# Nanobody substitutions against a Dinghuibacter response regulator

The target is a response regulator receiver domain-containing protein from Dinghuibacter.

Target sequence: MKKVLVIDDEVDFCLLMKQFLQRKGYAVEIAHTLAEGLDKLQEYHPDLVFLDNNLPDGTGWEMAFSLMRLHPKLKINLISAFKNLMTPVDSQQVRVLEKPVSFSALEAYLY

Starting nanobody, numbered sequentially rather than by an antibody scheme: DVQLVESGGGLVQPGGSLRLSCAASESLANINSLAWYRQGPGEQRELVAVIFSGGPTLYADSVKGRFTISRDNAKNMVYLLMSNLRPEDTAVYYCNRLEAGPWGQGTQVTVSS

Computed backbone of the complex, before any changes:
Amino acid sequence: MKKVLVIDDEVDFCLLMKQFLQRKGYAVEIAHTLAEGLDKLQEYHPDLVFLDNNLPDGTGWEMAFSLMRLHPKLKINLISAFKNLMTPVDSQQVRVLEKPVSFSALEAYLY
Amino acid sequence: DVQLVESGGGLVQPGGSLRLSCAASESLANINSLAWYRQGPGEQRELVAVIFSGGPTLYADSVKGRFTISRDNAKNMVYLLMSNLRPEDTAVYYCNRLEAGPWGQGTQVTVSS
């Protein structure tokens, strides 16, 4: 079973994401801060991370940048309100989803 | 442009410890995430440890449990405490922003029996 970690401080969004992903056959863990997300990433060993850019204790793109270097096999879907992120991430490892996120669009970001 | 100057390297025996220091030319309060990198002989520079602006840390698997990154914003210092050193830790160590700017000279760490 493929494992997903959802890192977002919006509780209701995380619960909706979990329900959607579980219906698609994924195991899902949730984190609401960057610190909690890093802890769970190291314990849970997810195959895919949905990562919000705005977290209370840091930015998602900084976490994604670090994870690209330290965990090259991890797939990352970075969720942002900005249409064009400043970081030039041209990688199969990191993809950017624009808010608001629709569940029909989410299927393109699963493997 | 912030300048970061590394120091504290040296020759140490396997199992030993060193503390690397990184002095910033400007206030670290204005810099989000800071990192230590290293480059071994004939190797590419690799990320070793990160300290995010909010305080969380992240380490390469090869050093987790042995290395500790910290920052002291009052002193404009970033540190890397290295313990239980191994020969494969031999490298030039660099401090930089997470999105690396210009590289300093680095500080050499040599672990040799």

All structures and effects on binding described here are computed predictions, not laboratory measurements.

## Design 1: G54S

Introducing G54S into the binder greatly decreases its predicted affinity for the target. In the starting design, our first baseline, G54 sits in CDR2 and only grazes the target's D57. With serine there, the binder has no reliable placement on the target. So faint an original contact does not explain so large a loss.

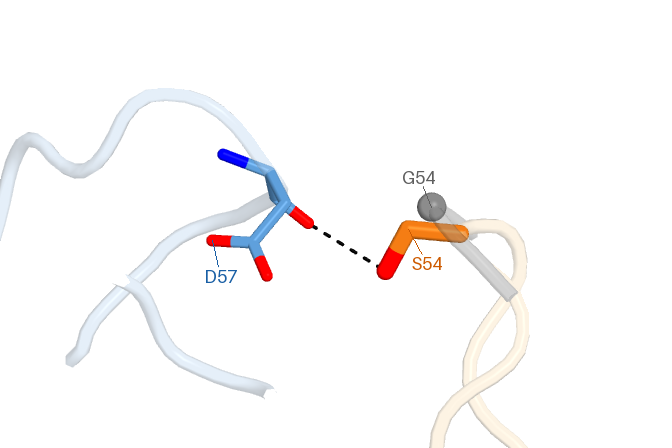
G54S near the target's D57, with the old side chain in gray, the new one in orange and target residues in blue. Here and below, any dashes link polar atoms that lie close in one sampled model; a bond that most other predictions lack is treated as absent in the text.

## Design 2: F52E

Swapping in F52E is expected to leave a much weaker binder. F52, in CDR2, rests against the target's L34, L38, E62, M63 and S66, and the glutamate variant finds no convincing pose. A likely reason is that a negative charge suits neither the greasy leucine and methionine side chains nor the acidic E62.

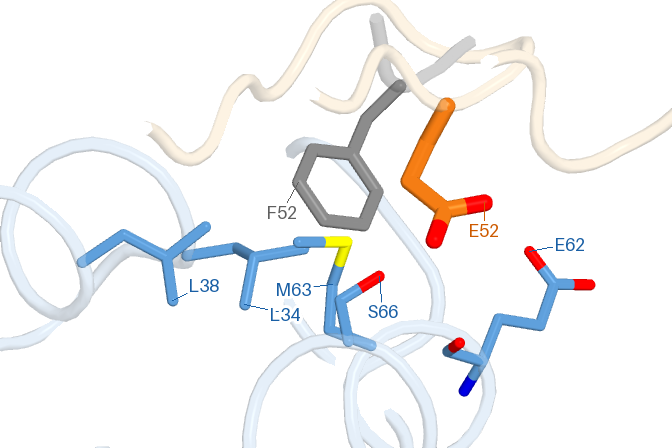
F52E with the target's L34, L38, E62, M63 and S66.

## Design 3: F52H

In this binder, F52H reduces predicted binding, though less severely than glutamate does. Histidine keeps an aromatic ring, but again no dependable pose emerges. Its smaller, more polar ring probably covers the target's L34, L38 and M63 less well than phenylalanine.

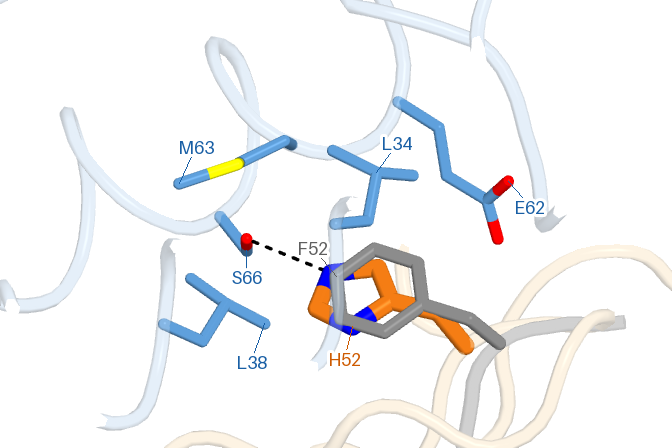
F52H alongside target residues L34, L38, E62, M63 and S66.

## Design 4: S33A + G54K + P56S

The S33A + G54K + P56S variant's predicted affinity falls sharply. In the baseline, S33 of CDR1 hydrogen-bonds to the target's E62, while in CDR2, G54 brushes D57 and P56 lies against L34 and A35. The variant cannot be placed with confidence. Alanine removes a hydroxyl, lysine adds bulk and charge, and serine loosens the backbone, but this design cannot separate their effects.

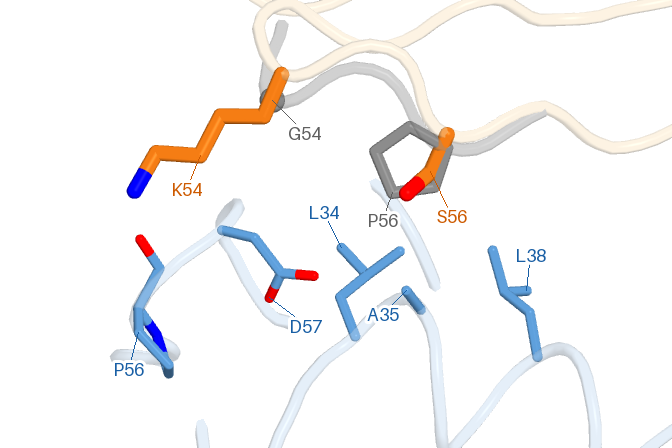
The binder's P56S and G54K, laid onto the baseline pose, with the target's L34, A35, L38, P56 and D57.

## Design 5: F52Y

The F52Y variant is predicted to bind more strongly. Tyrosine keeps phenylalanine's packing against the target's L34, L38, E62 and M63, and the contact with S66 becomes a hydrogen bond. The gain plausibly comes from retaining the large ring while adding a hydroxyl at the polar edge of this patch. F52Y is carried into the baseline.

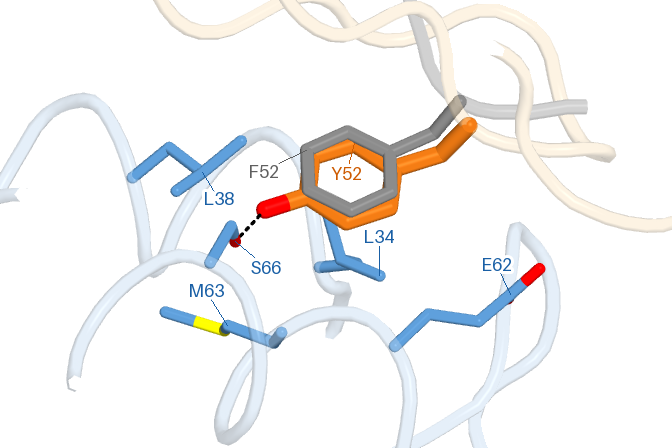
F52Y among the target's L34, L38, E62, M63 and S66.

## Design 6: S33A

Introducing S33A alone greatly decreases the binder's computed affinity. Baseline S33 makes both a backbone and a side-chain hydrogen bond with the target's E62, and the alanine variant has no trustworthy pose. Alanine lacks only the hydroxyl, which suggests that this group is an important partner for the glutamate. Its loss may also have hurt design 4.

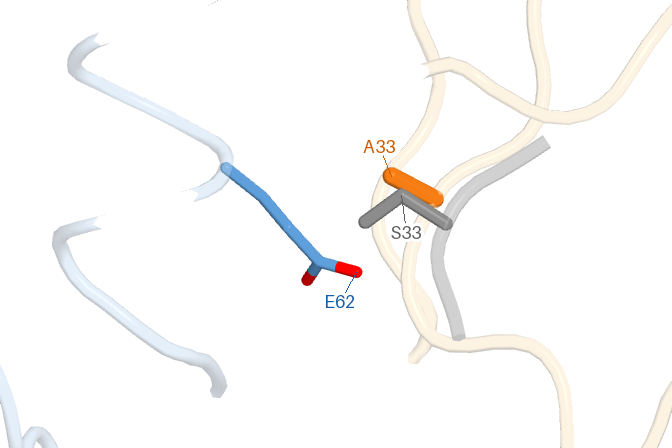
S33A beside the target's E62.

## Design 7: L98W

Swapping in L98W is predicted to give a weaker binder. L98, in CDR3, nestles against the target's E62, F65 and S66. Tryptophan keeps the first two contacts and hydrogen-bonds to E62, but no longer reaches S66. The binder's E99 also gains a salt bridge to the target's R69. These new interactions do not explain a decline, although the bulky ring may fit less comfortably than leucine. The baseline keeps L98.

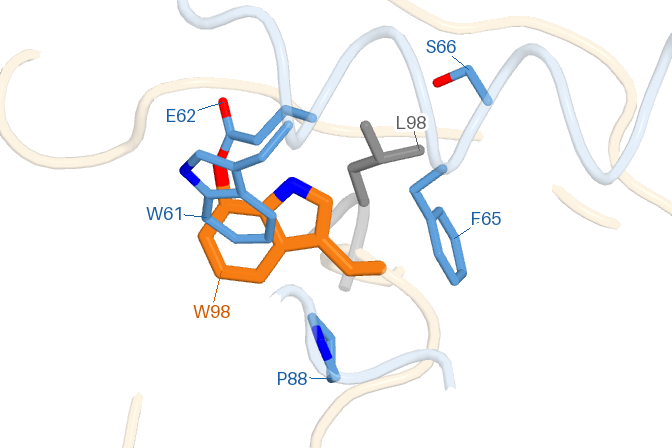
L98W with target residues W61, E62, F65, S66 and P88.

## Design 8: N32K

In this binder, N32K leaves predicted binding about the same. N32, in CDR1, makes only glancing contact with the target's E62, whereas lysine lies against it. Opposite charges might seem an easy gain, but no salt bridge appears in the model. The substitution is not carried forward.

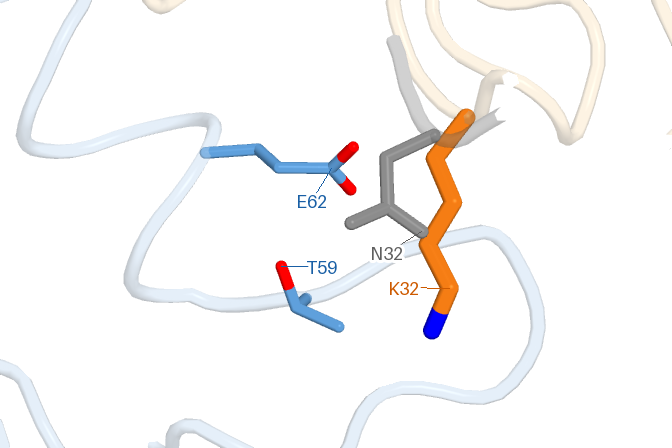
N32K near the target's T59 and E62.

## Design 9: S33Y

The S33Y variant's modelled affinity drops steeply. The binder has no credible pose in which to look for the two hydrogen bonds that S33 makes with the target's E62. Tyrosine does have a hydroxyl, but holds it much farther from the backbone on a bulky ring, so the group's position seems to matter as well as its presence.

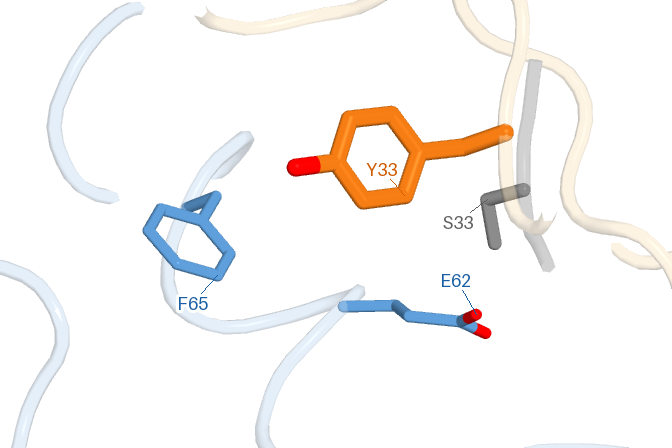
S33Y with the target's E62 and F65.

## Design 10: S33G

The S33G variant is predicted to bind far less strongly, and its placement is uncertain. Glycine could in principle keep the backbone hydrogen bond to the target's E62, but has no side chain to make the other. Taken with alanine and tyrosine, this suggests that position 33 needs a hydroxyl on a short side chain, and that smallness alone is insufficient.

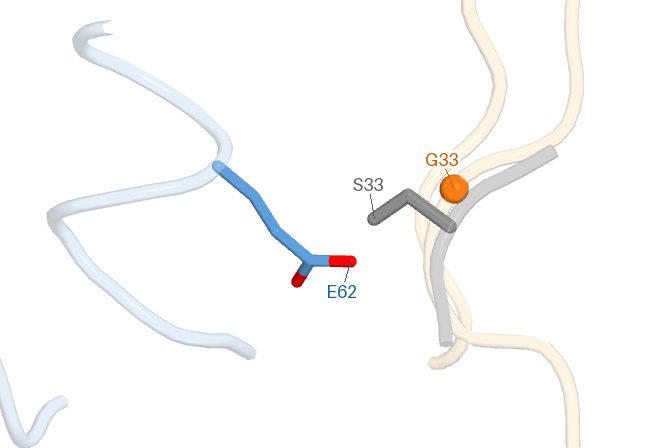
S33G next to the target's E62.

## Design 11: P56S

Introducing P56S into the binder increases its predicted affinity. Proline at this CDR2 position touches the target's L34 and A35, while serine touches only A35, so the contacts do not account for the gain. Removing proline's rigid ring may let the loop settle more favorably. P56S joins the baseline, even though it was part of design 4: a poor combination can conceal a useful substitution.

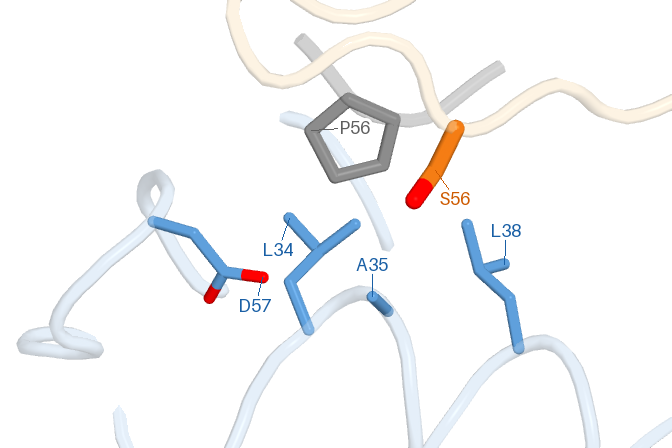
P56S with the target's L34, A35, L38 and D57.

## Design 12: L28I + G54F + L58D

Swapping in L28I + G54F + L58D is expected to make a stronger binder. Position 28, in CDR1, has no persistent contact with the target before or after. G54 has none in this baseline either, but F54 spreads over the target's L34, A35 and D57, so glycine is not essential here. Also in CDR2, L58 leans on the target's L38, S66 and L70. D58 gives up S66, keeps both leucines, reaches H71, and hydrogen-bonds to Q42 and H71.

Other binder residues adjust. S33 now packs against E62, the T57 backbone bonds to Q42, K64 loses its bond to Q42, and Y52 loses contact with L34 and E62. A ring on a hydrophobic patch and a carboxylate among hydrogen-bond donors are both plausible gains, but neither is isolated here. All three substitutions enter the baseline.

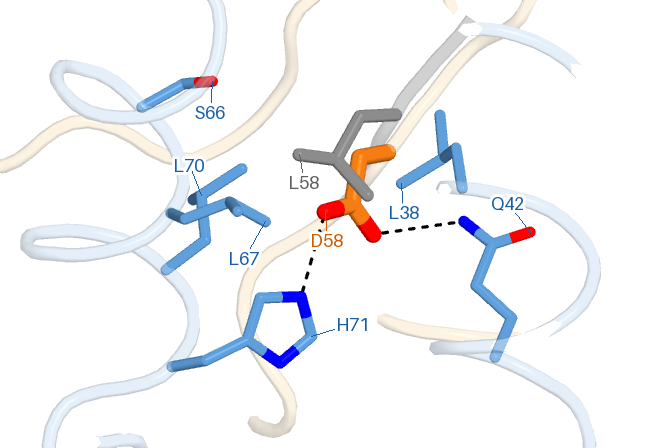
L58D with the target's L38, Q42, S66, L67, L70 and H71.

## Design 13: D58N

In this binder, D58N reduces predicted binding. Asparagine still touches the target's L38 and L70 and hydrogen-bonds to Q42, but loses both the packing and the hydrogen bond with H71. Nearby, the binder's Y52 trades M63 for E62, and S53 gains backbone and side-chain hydrogen bonds to E62. Since asparagine and aspartate are nearly the same shape, the result suggests that the carboxylate and its hold on H71 matter. D58 stays.

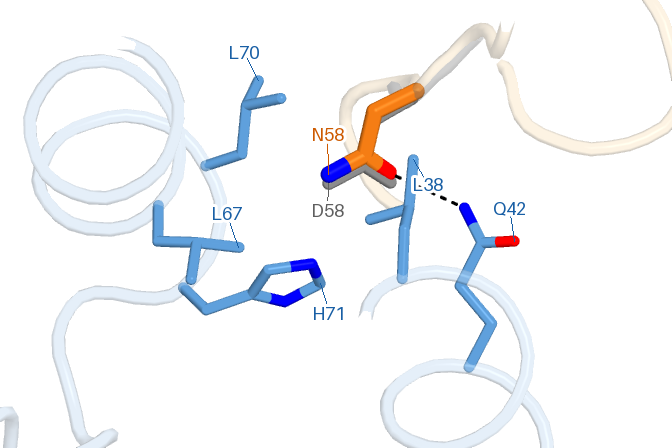
D58N with the target's L38, Q42, L67, L70 and H71.

## Design 14: N32H + V50N + Y52Q

The N32H + V50N + Y52Q variant's computed affinity decreases greatly, and no reliable pose is found. In the baseline, N32 only skims the target's E62, and V50 of CDR2 skims S66 and L70. Y52 does more, covering L38 and M63 and hydrogen-bonding to S66. Losing its large ring is a reasonable suspect, given designs 2 and 3, but the other two substitutions may contribute.

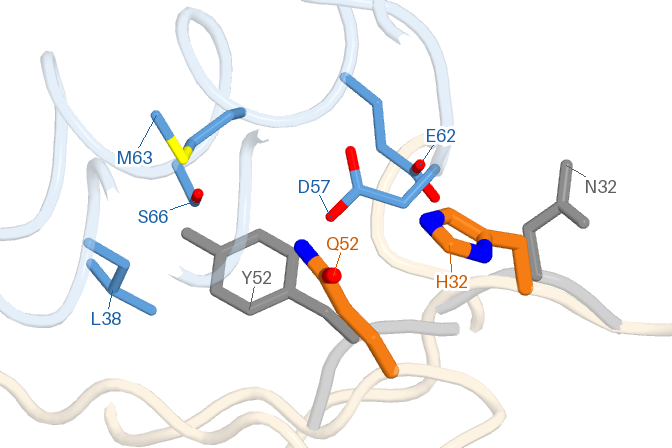
Y52Q and N32H, laid onto the baseline pose, with the target's L38, D57, E62, M63 and S66.

## Design 15: S33N + V50Y + D58H

The S33N + V50Y + D58H variant is expected to bind far less strongly, and the prediction cannot settle on a pose. The substitutions remove the serine that bonds to the target's E62, put a large ring where valine brushes S66 and L70, and replace the aspartate that bonds to Q42 and H71. Positions 33 and 58 are each sensitive on their own, so the loss is unsurprising, but it cannot be assigned to one change.

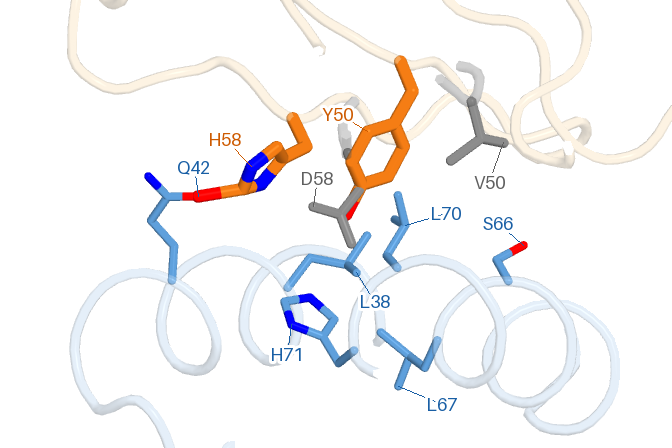
D58H and V50Y with the target's L38, Q42, S66, L67, L70 and H71.

## Design 16: Y52F + S53Q + F54P

Introducing Y52F + S53Q + F54P decreases the binder's predicted affinity. F52 keeps the target's L38 and M63 and picks up L34 and E62, but lacks tyrosine's hydrogen bond to S66. S53 lightly touches the target's D57, whereas Q53 has no lasting contact. P54 merely grazes D57, giving up F54's cover of L34 and A35.

Elsewhere, the binder's S33 loses its packing against the target's E62, and the binder's E99 comes close to that like-charged residue. The lost hydrogen bond agrees with design 5, though the lost packing and possible repulsion could also matter. The baseline is unchanged.

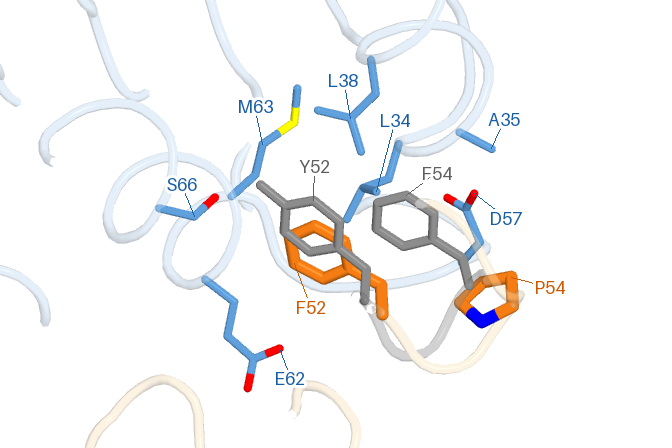
Y52F and F54P with the target's L34, A35, L38, D57, E62, M63 and S66.

## Design 17: F54L + L98Y + E99F

Swapping in F54L + L98Y + E99F is predicted to leave a much weaker binder, with no well-defined pose. In the baseline, F54 covers the target's L34, A35 and D57, and L98 meets E62, F65 and S66. E99, also in CDR3, hydrogen-bonds to W61 and rests on F65. Phenylalanine cannot make that hydrogen bond, and two new rings may crowd CDR3, in keeping with L98W. The share due to each substitution is unknown, and none is kept.

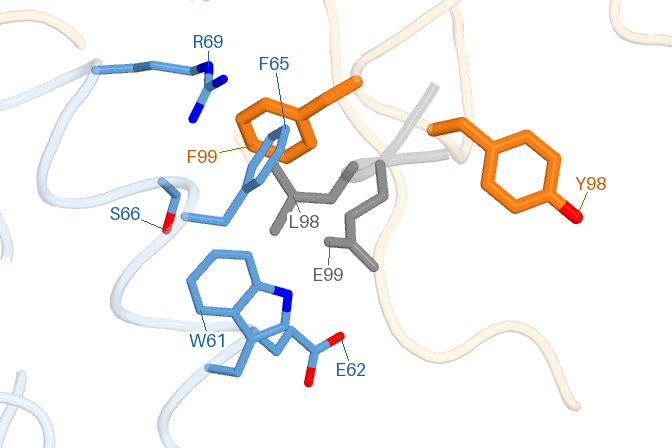
E99F and L98Y, laid onto the baseline pose, with the target's W61, E62, F65, S66 and R69.

## What the target wants from a binder

The best design overall is design 12, which carries L28I + F52Y + G54F + P56S + L58D relative to the start. Its predicted binding is far better than the starting nanobody's, although the modelled interface is only moderately confident.

Final sequence: DVQLVESGGGLVQPGGSLRLSCAASESIANINSLAWYRQGPGEQRELVAVIYSFGSTDYADSVKGRFTISRDNAKNMVYLLMSNLRPEDTAVYYCNRLEAGPWGQGTQVTVSS

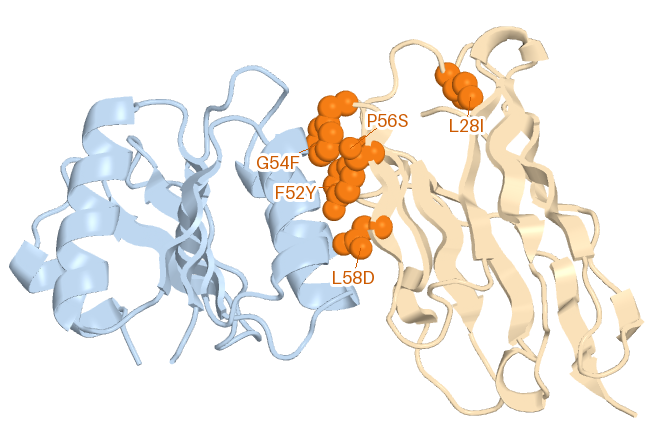
The final complex, with the target in pale blue, the binder in pale orange and side chains that differ from the start as orange spheres.

The predictions favor a binder that covers the hydrophobic patches on this largely helical surface while pairing with the polar groups around them. The clearest preferences are serine at binder position 33, hydrogen-bonding to the target's E62, and a large aromatic ring at 52, ideally tyrosine, covering L38 and M63 and bonding to S66. At 58, aspartate is favored over asparagine, apparently because it engages H71 as well as Q42. At 56, serine is favored over proline.

Other contacts are less directly tested. The binder's F54 covers the target's L34, A35 and D57, but its benefit is never isolated. In CDR3, L98 and E99 flank the target's F65, with E99 also bonding to W61. Framework residue L47 rests on S66, R69 and L70, and the T57 backbone bonds to Q42, though neither position is varied. There is no separate evidence that I28 helps.

The predictions argue against removing or displacing the hydroxyl at 33, putting acidic or smaller polar side chains at 52, neutralizing D58, or enlarging L98 to a bulky aromatic. Serine at 54 is also disfavored in the starting design, and lysine at 32 brings no predicted gain.